Student: What surface does this minibinder cover on its target, a DUF4178 domain-containing protein from Planctomycetia?

The target is MFDFLFRRGNPTNDWQRSAHLSLSASLDVPEFKGLPLGASFDRVSELGRDDAVEFGSHCYYDLGVAIERSNENSISGFTIVLLDEEGDKFQPYRGELLWQGEPLDYLQLTQENLAETLGEWYWIDTDEDESIIFYEFPSHEIQIELTLSGHIKRFLVYQEAMLADPQQWDSYGITKPWIND

The starting binder is MTEEEKKKIRKKYRRLARRPKERDFFISVLEDNGFPDAKKMSLDDLVDEANDIFEELDMDDDDIEDYYIERR

Tutor: It covers acid-rich strands and loops, with exposed hydrophobic residues such as target F55, Y158 and M162, and reaches a short helix. All structures and binding outcomes here are calculated, not measured.

Student: Round one makes the binder mutations E22Q+Y68E. What happens?

Tutor: Predicted binding is improved, and this becomes the running best. Both positions still lie against target F55, which binder R19 now also contacts. Neither mutation can be credited alone.

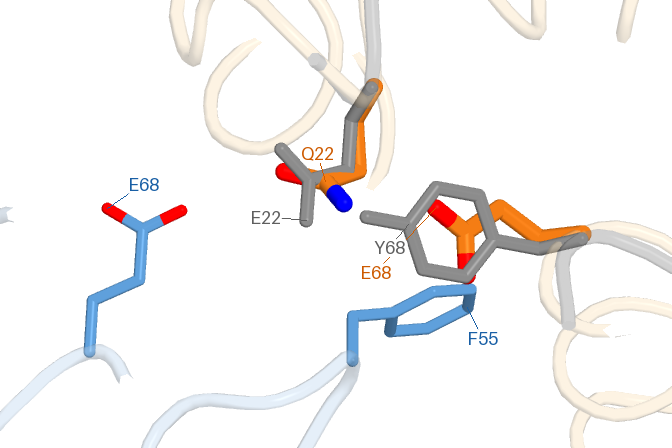
E22Q+Y68E near target F55 and E68, with old side chains gray, new ones orange and target residues blue. The close-ups each come from a single predicted structure, whose polar contacts are dashed; the text goes by what most predictions agree on, which may be fewer bonds.

Student: What about R19H+D44Y+E65Y+E68S?

Tutor: It is predicted to bind worse. In the binder's loop, H19 hydrogen-bonds to target E68 but lacks arginine's salt bridge there and its backbone bonds to target E54 and F55. Binder S68 also lets go of F55. Those losses may outweigh Y65's added contact with target G56.

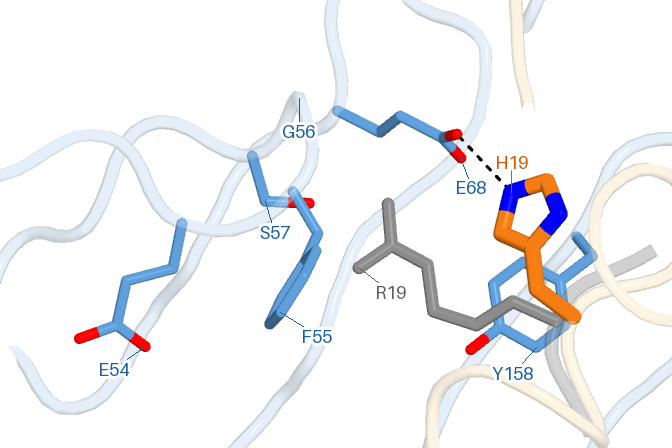
R19H with target E54, F55, E68 and Y158.

Student: And A17V+P20F?

Tutor: The calculation strongly disfavors it. Binder P20, opening helix 2, rests on target Y158, E160 and A161. Phenylalanine meets target M162 instead and the binder shifts, perhaps for lack of room. Position 17 only grazes the target either way.

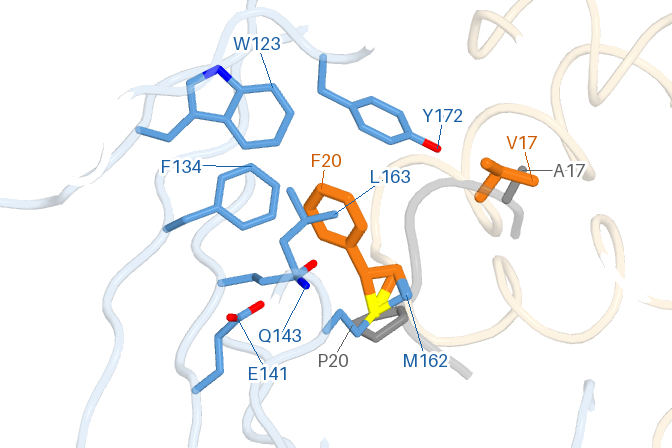
A17V+P20F near target M162 and Y172, with the old binder laid onto the new pose.

Student: How does R19Y+E65L fare?

Tutor: It comes out far behind in the prediction. Binder Y19 reaches target L156 and E145 but gives up the salt bridge to target E68. In helix 4, L65 loses glutamate's hydrogen bond to the target F55 backbone, and the binder repositions.

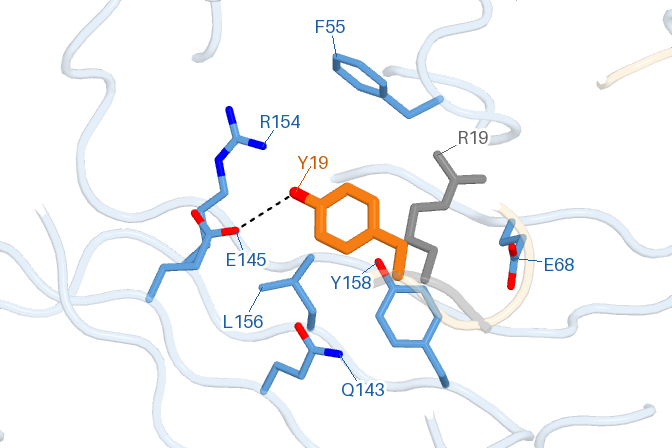
R19Y with target F55, E145, L156 and Y158.

Student: What does R18T+R19L+P20T+L43M do?

Tutor: Predicted binding is sharply reduced. No reliable pose emerges, so the new contacts are unknown. Binder R18 normally lies against target I132 and M162, hydrogen-bonds to Q143 and pairs with E145. Replacing it along with its neighbors plausibly removes an anchor.

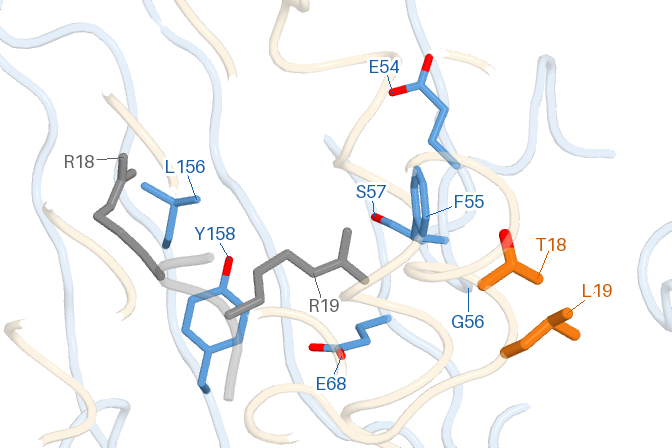
R18T and R19L near target F55, E68 and Y158, with the variant laid onto the earlier pose.

Student: Next is R10E+K21L+Q22K+R23S.

Tutor: That is predicted to bind much worse. The binder loses R10's salt bridge to target D127, K21's to target E160, and R23's hydrogen bond to target Y172. Shedding positive partners probably suits this acidic surface poorly.

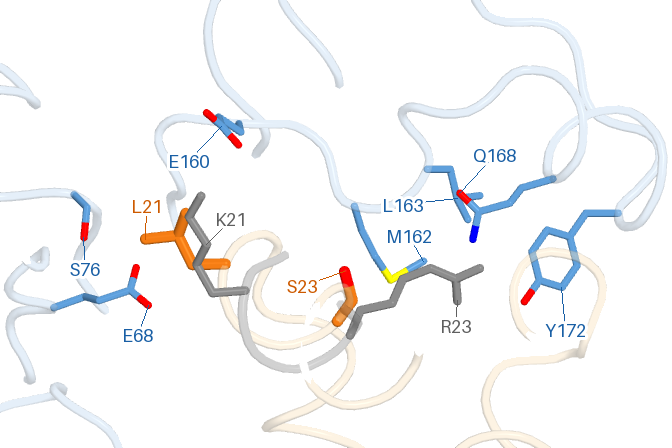
K21L and R23S with target E160, M162 and Y172.

Student: What about K11D+K40N?

Tutor: The calculation disfavors it. Binder K11, in helix 1, pairs with target E86 and D129, whereas aspartate puts a like charge beside D129. Position 40 remains peripheral, so the charge reversal is the likelier cause.

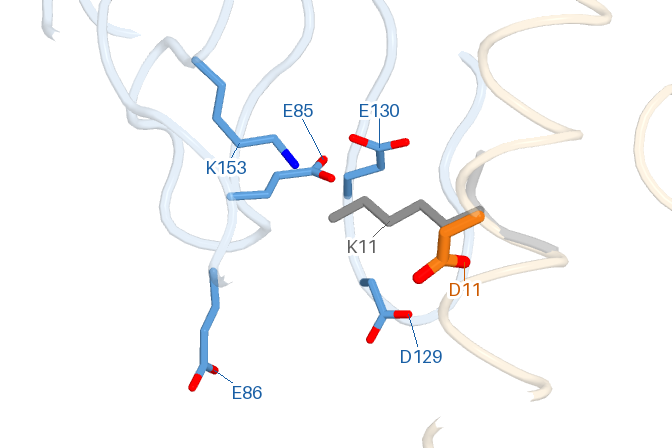
K11D with target E86, D129 and E130.

Student: And R14A+E65R?

Tutor: Predicted binding drops steeply. Alanine cannot replace binder R14's salt bridges to target D125 and D127. Binder R65 still touches target F55 but no longer bonds to its backbone. Either loss could matter.

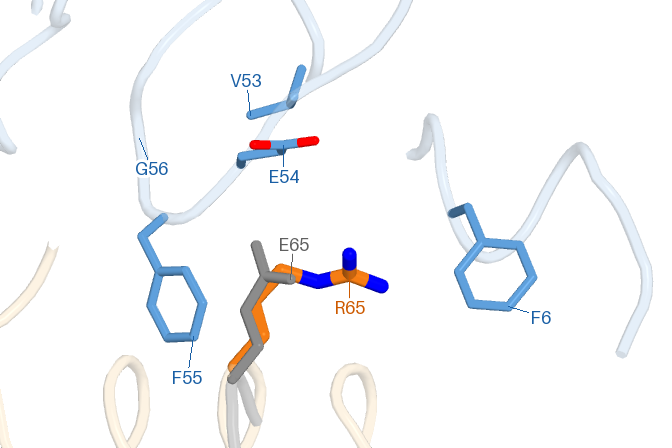
E65R with target E54, F55 and G56.

Student: How about R15K+R23A+D58G+I64V?

Tutor: It is predicted to bind far worse. Binder K15 keeps target E145 and finds other acids, but leaves target E86 and R154. Binder A23 loses target M162 and Y172, and V64 loses F55. Preserving charge at 15 does not rescue this combination.

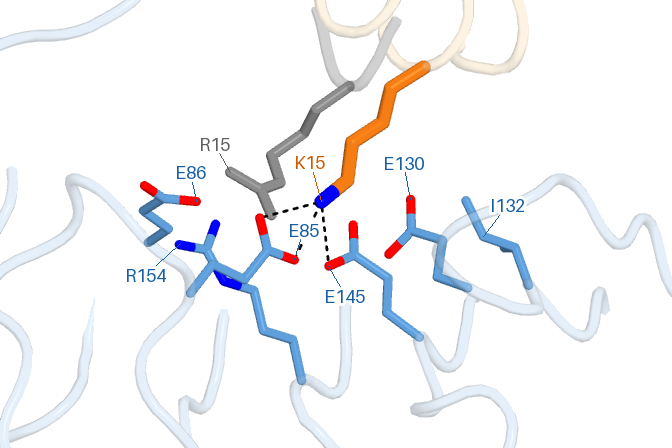
R15K with target E85, E86, E130, E145 and R154.

Student: What comes of R10Q+R14Y?

Tutor: It is heavily disfavored by the calculation. Both binder arginines lose their salt bridges to target D127, and Y14 offers only a hydrogen bond to target D125. These neighboring acids seem to want a positive partner.

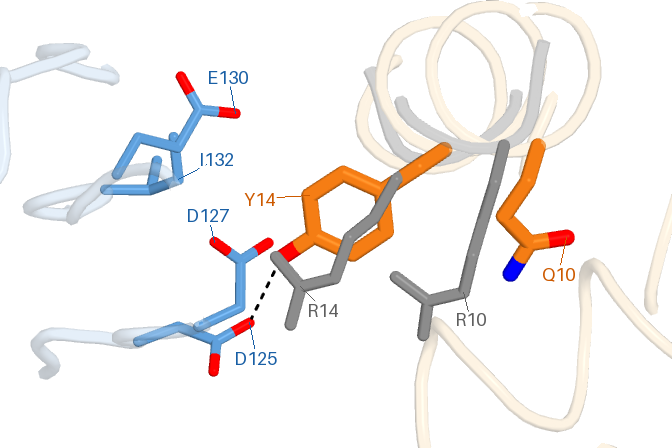
R10Q+R14Y with target D125 and D127.

Student: And P20E+E65D?

Tutor: The prediction puts it far behind. Binder E20 brings negative charge beside target E160, the pose moves, and binder R19 loses its backbone bonds. Since binder D65 still contacts target F55, position 20 is my main suspect.

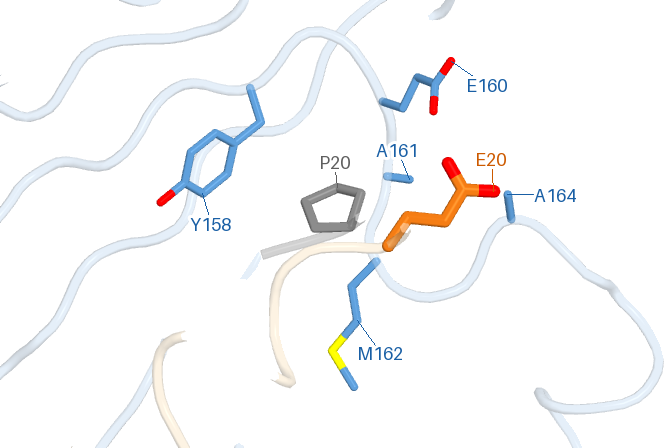
P20E with target Y158, E160 and M162.

Student: What happens with R10Y+R18K?

Tutor: Predicted binding is essentially unchanged, so the running best stays. Binder K18 retains target I132, M162 and the backbone-mediated bond to Q143, trading E145 for D125 as its salt-bridge partner. Binder Y10 loses target D127, suggesting that bridge is dispensable.

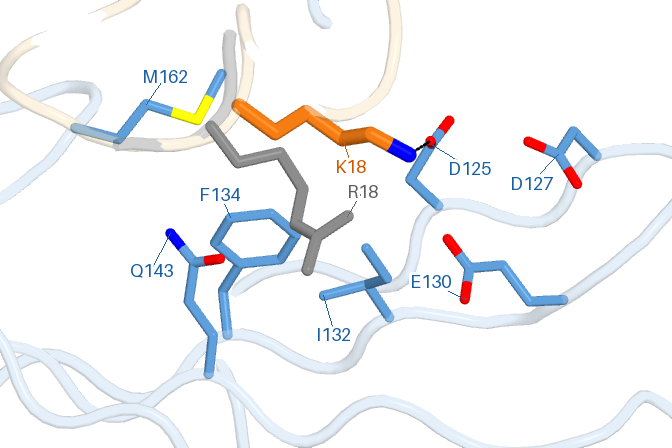
R18K with target D125, I132, Q143 and M162.

Student: Then R15Y+P20V?

Tutor: Predicted binding is greatly reduced, with no dependable pose. The mutations remove binder R15's charge beside target E86 and E145 and the proline against target Y158, but their effects cannot be separated.

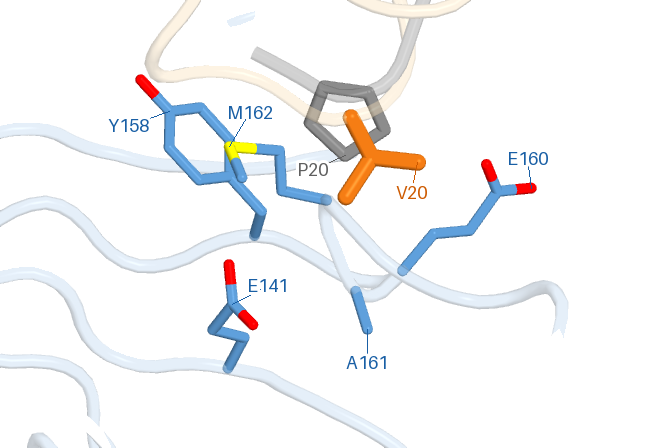
P20V near target Y158, E160 and A161, with the variant laid onto the earlier pose.

Student: What about A17I+R19Q+E68Y+R71W?

Tutor: It comes out ahead in the prediction and becomes the running best. Binder Q19 keeps target Y158, while binder Q22 now hydrogen-bonds to target E68 and the F55 backbone, apparently taking over from R19. The restored binder Y68 lies against F55. I17 and W71 make little or no target contact, and no mutation is isolated.

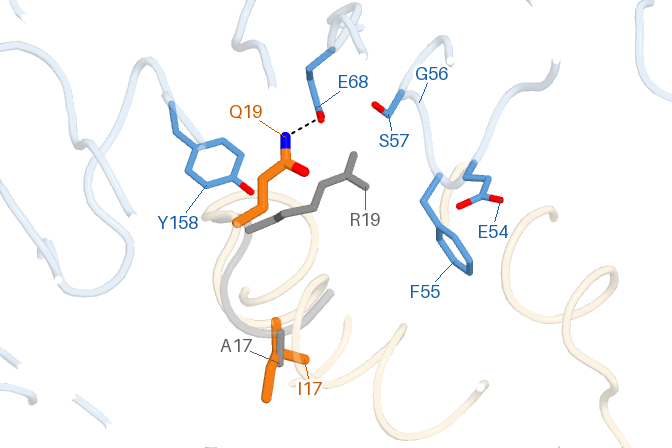
A17I and R19Q with target F55, E68 and Y158.

Student: From there, K21D+R23A?

Tutor: Predicted binding is reduced. Binder D21 turns a salt bridge with target E160 into a like-charge encounter, and A23 loses the hold on target M162 and Y172. Binder Q22's hydrogen bonds disappear too.

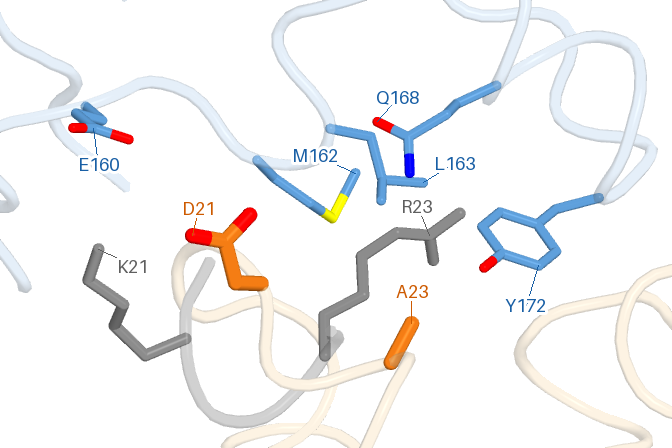
K21D+R23A with target E160, M162 and Y172.

Student: And Y68M+R72Q?

Tutor: That is disfavored by the calculation. Binder M68 still touches target F55, but terminal Q72 drops arginine's backbone bond to target R69 and its packing with N71. A looser grip at this end may explain it.

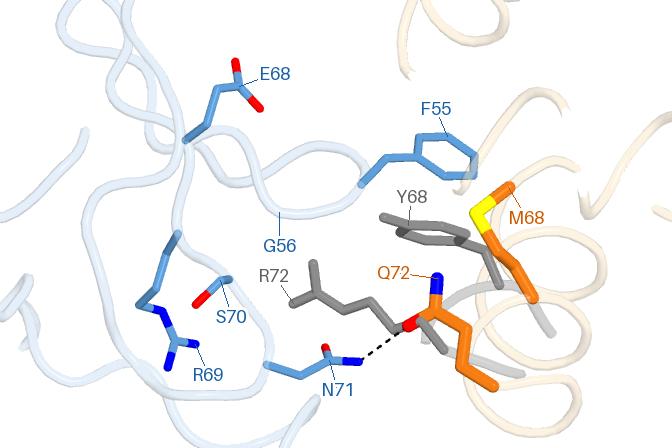
Y68M+R72Q with target F55, R69 and N71.

Student: How does I64V+E65D do?

Tutor: It is predicted to bind better and becomes the running best. Both shorter binder side chains stay against target F55, and D65 keeps the backbone hydrogen bond. It no longer presses on target E54, possibly easing repulsion, though the contacts do not clearly explain the gain.

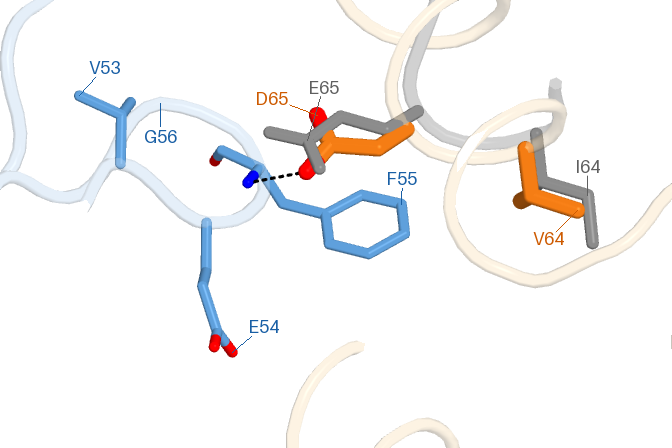
I64V+E65D with target E54 and F55.

Student: What about K7Y+Y68E?

Tutor: It falls far behind in the prediction. Binder Y7 gains target D129, but binder E68 leaves F55 for target F6, R8 and G56 as the pose shifts. Y68E was part of the first round's gain, so its effect may depend on the accompanying residues.

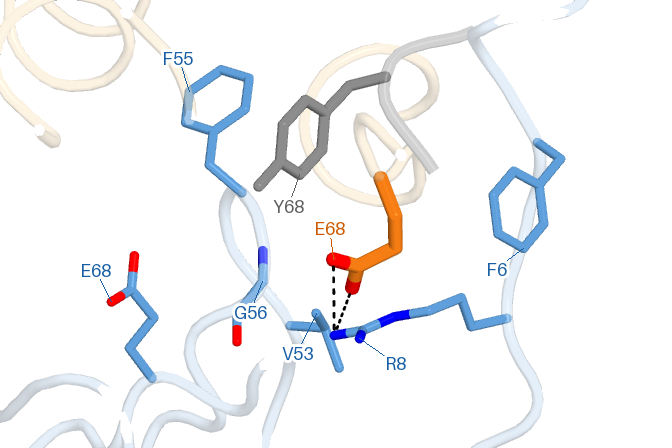
Y68E with target F6, R8, F55 and G56.

Student: Which design is best overall?

Tutor: The one carrying A17I+R19Q+E22Q+I64V+E65D+R71W relative to the start. It is predicted to bind far better than the starting binder, with a confidently modelled interface.

Its sequence is MTEEEKKKIRKKYRRLIRQPKQRDFFISVLEDNGFPDAKKMSLDDLVDEANDIFEELDMDDDDVDDYYIEWR

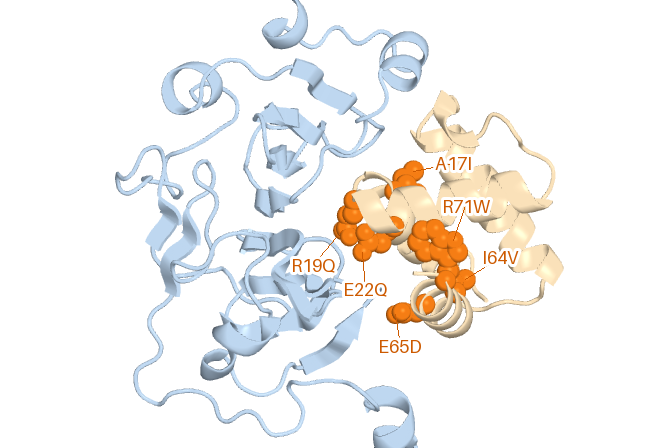
The final complex, with the target pale blue, the binder pale orange and side chains differing from the start as orange spheres.

Student: So what does this target want from a binder?

Tutor: The predictions favor positive side chains along helix 1: binder K11, R14 and R15 facing target acids including E86, D125, D127 and E145. Position 18 suits a long, positive side chain that also packs against target I132 and M162. Binder P20 fits against target Y158, K21 pairs with E160, and R23 reaches M162 and Y172.

Around target F55, they favor packing from binder L16, V64 and Y68, plus backbone hydrogen bonds from Q22 and D65, with binder Q19 on target Y158 and R72 holding target R69 and N71. They disfavor designs that replace binder P20, put acids at 11 or 21, neutralize 14 or 15, or shorten 23. These mutations all came in groups, so each single-position preference remains an inference.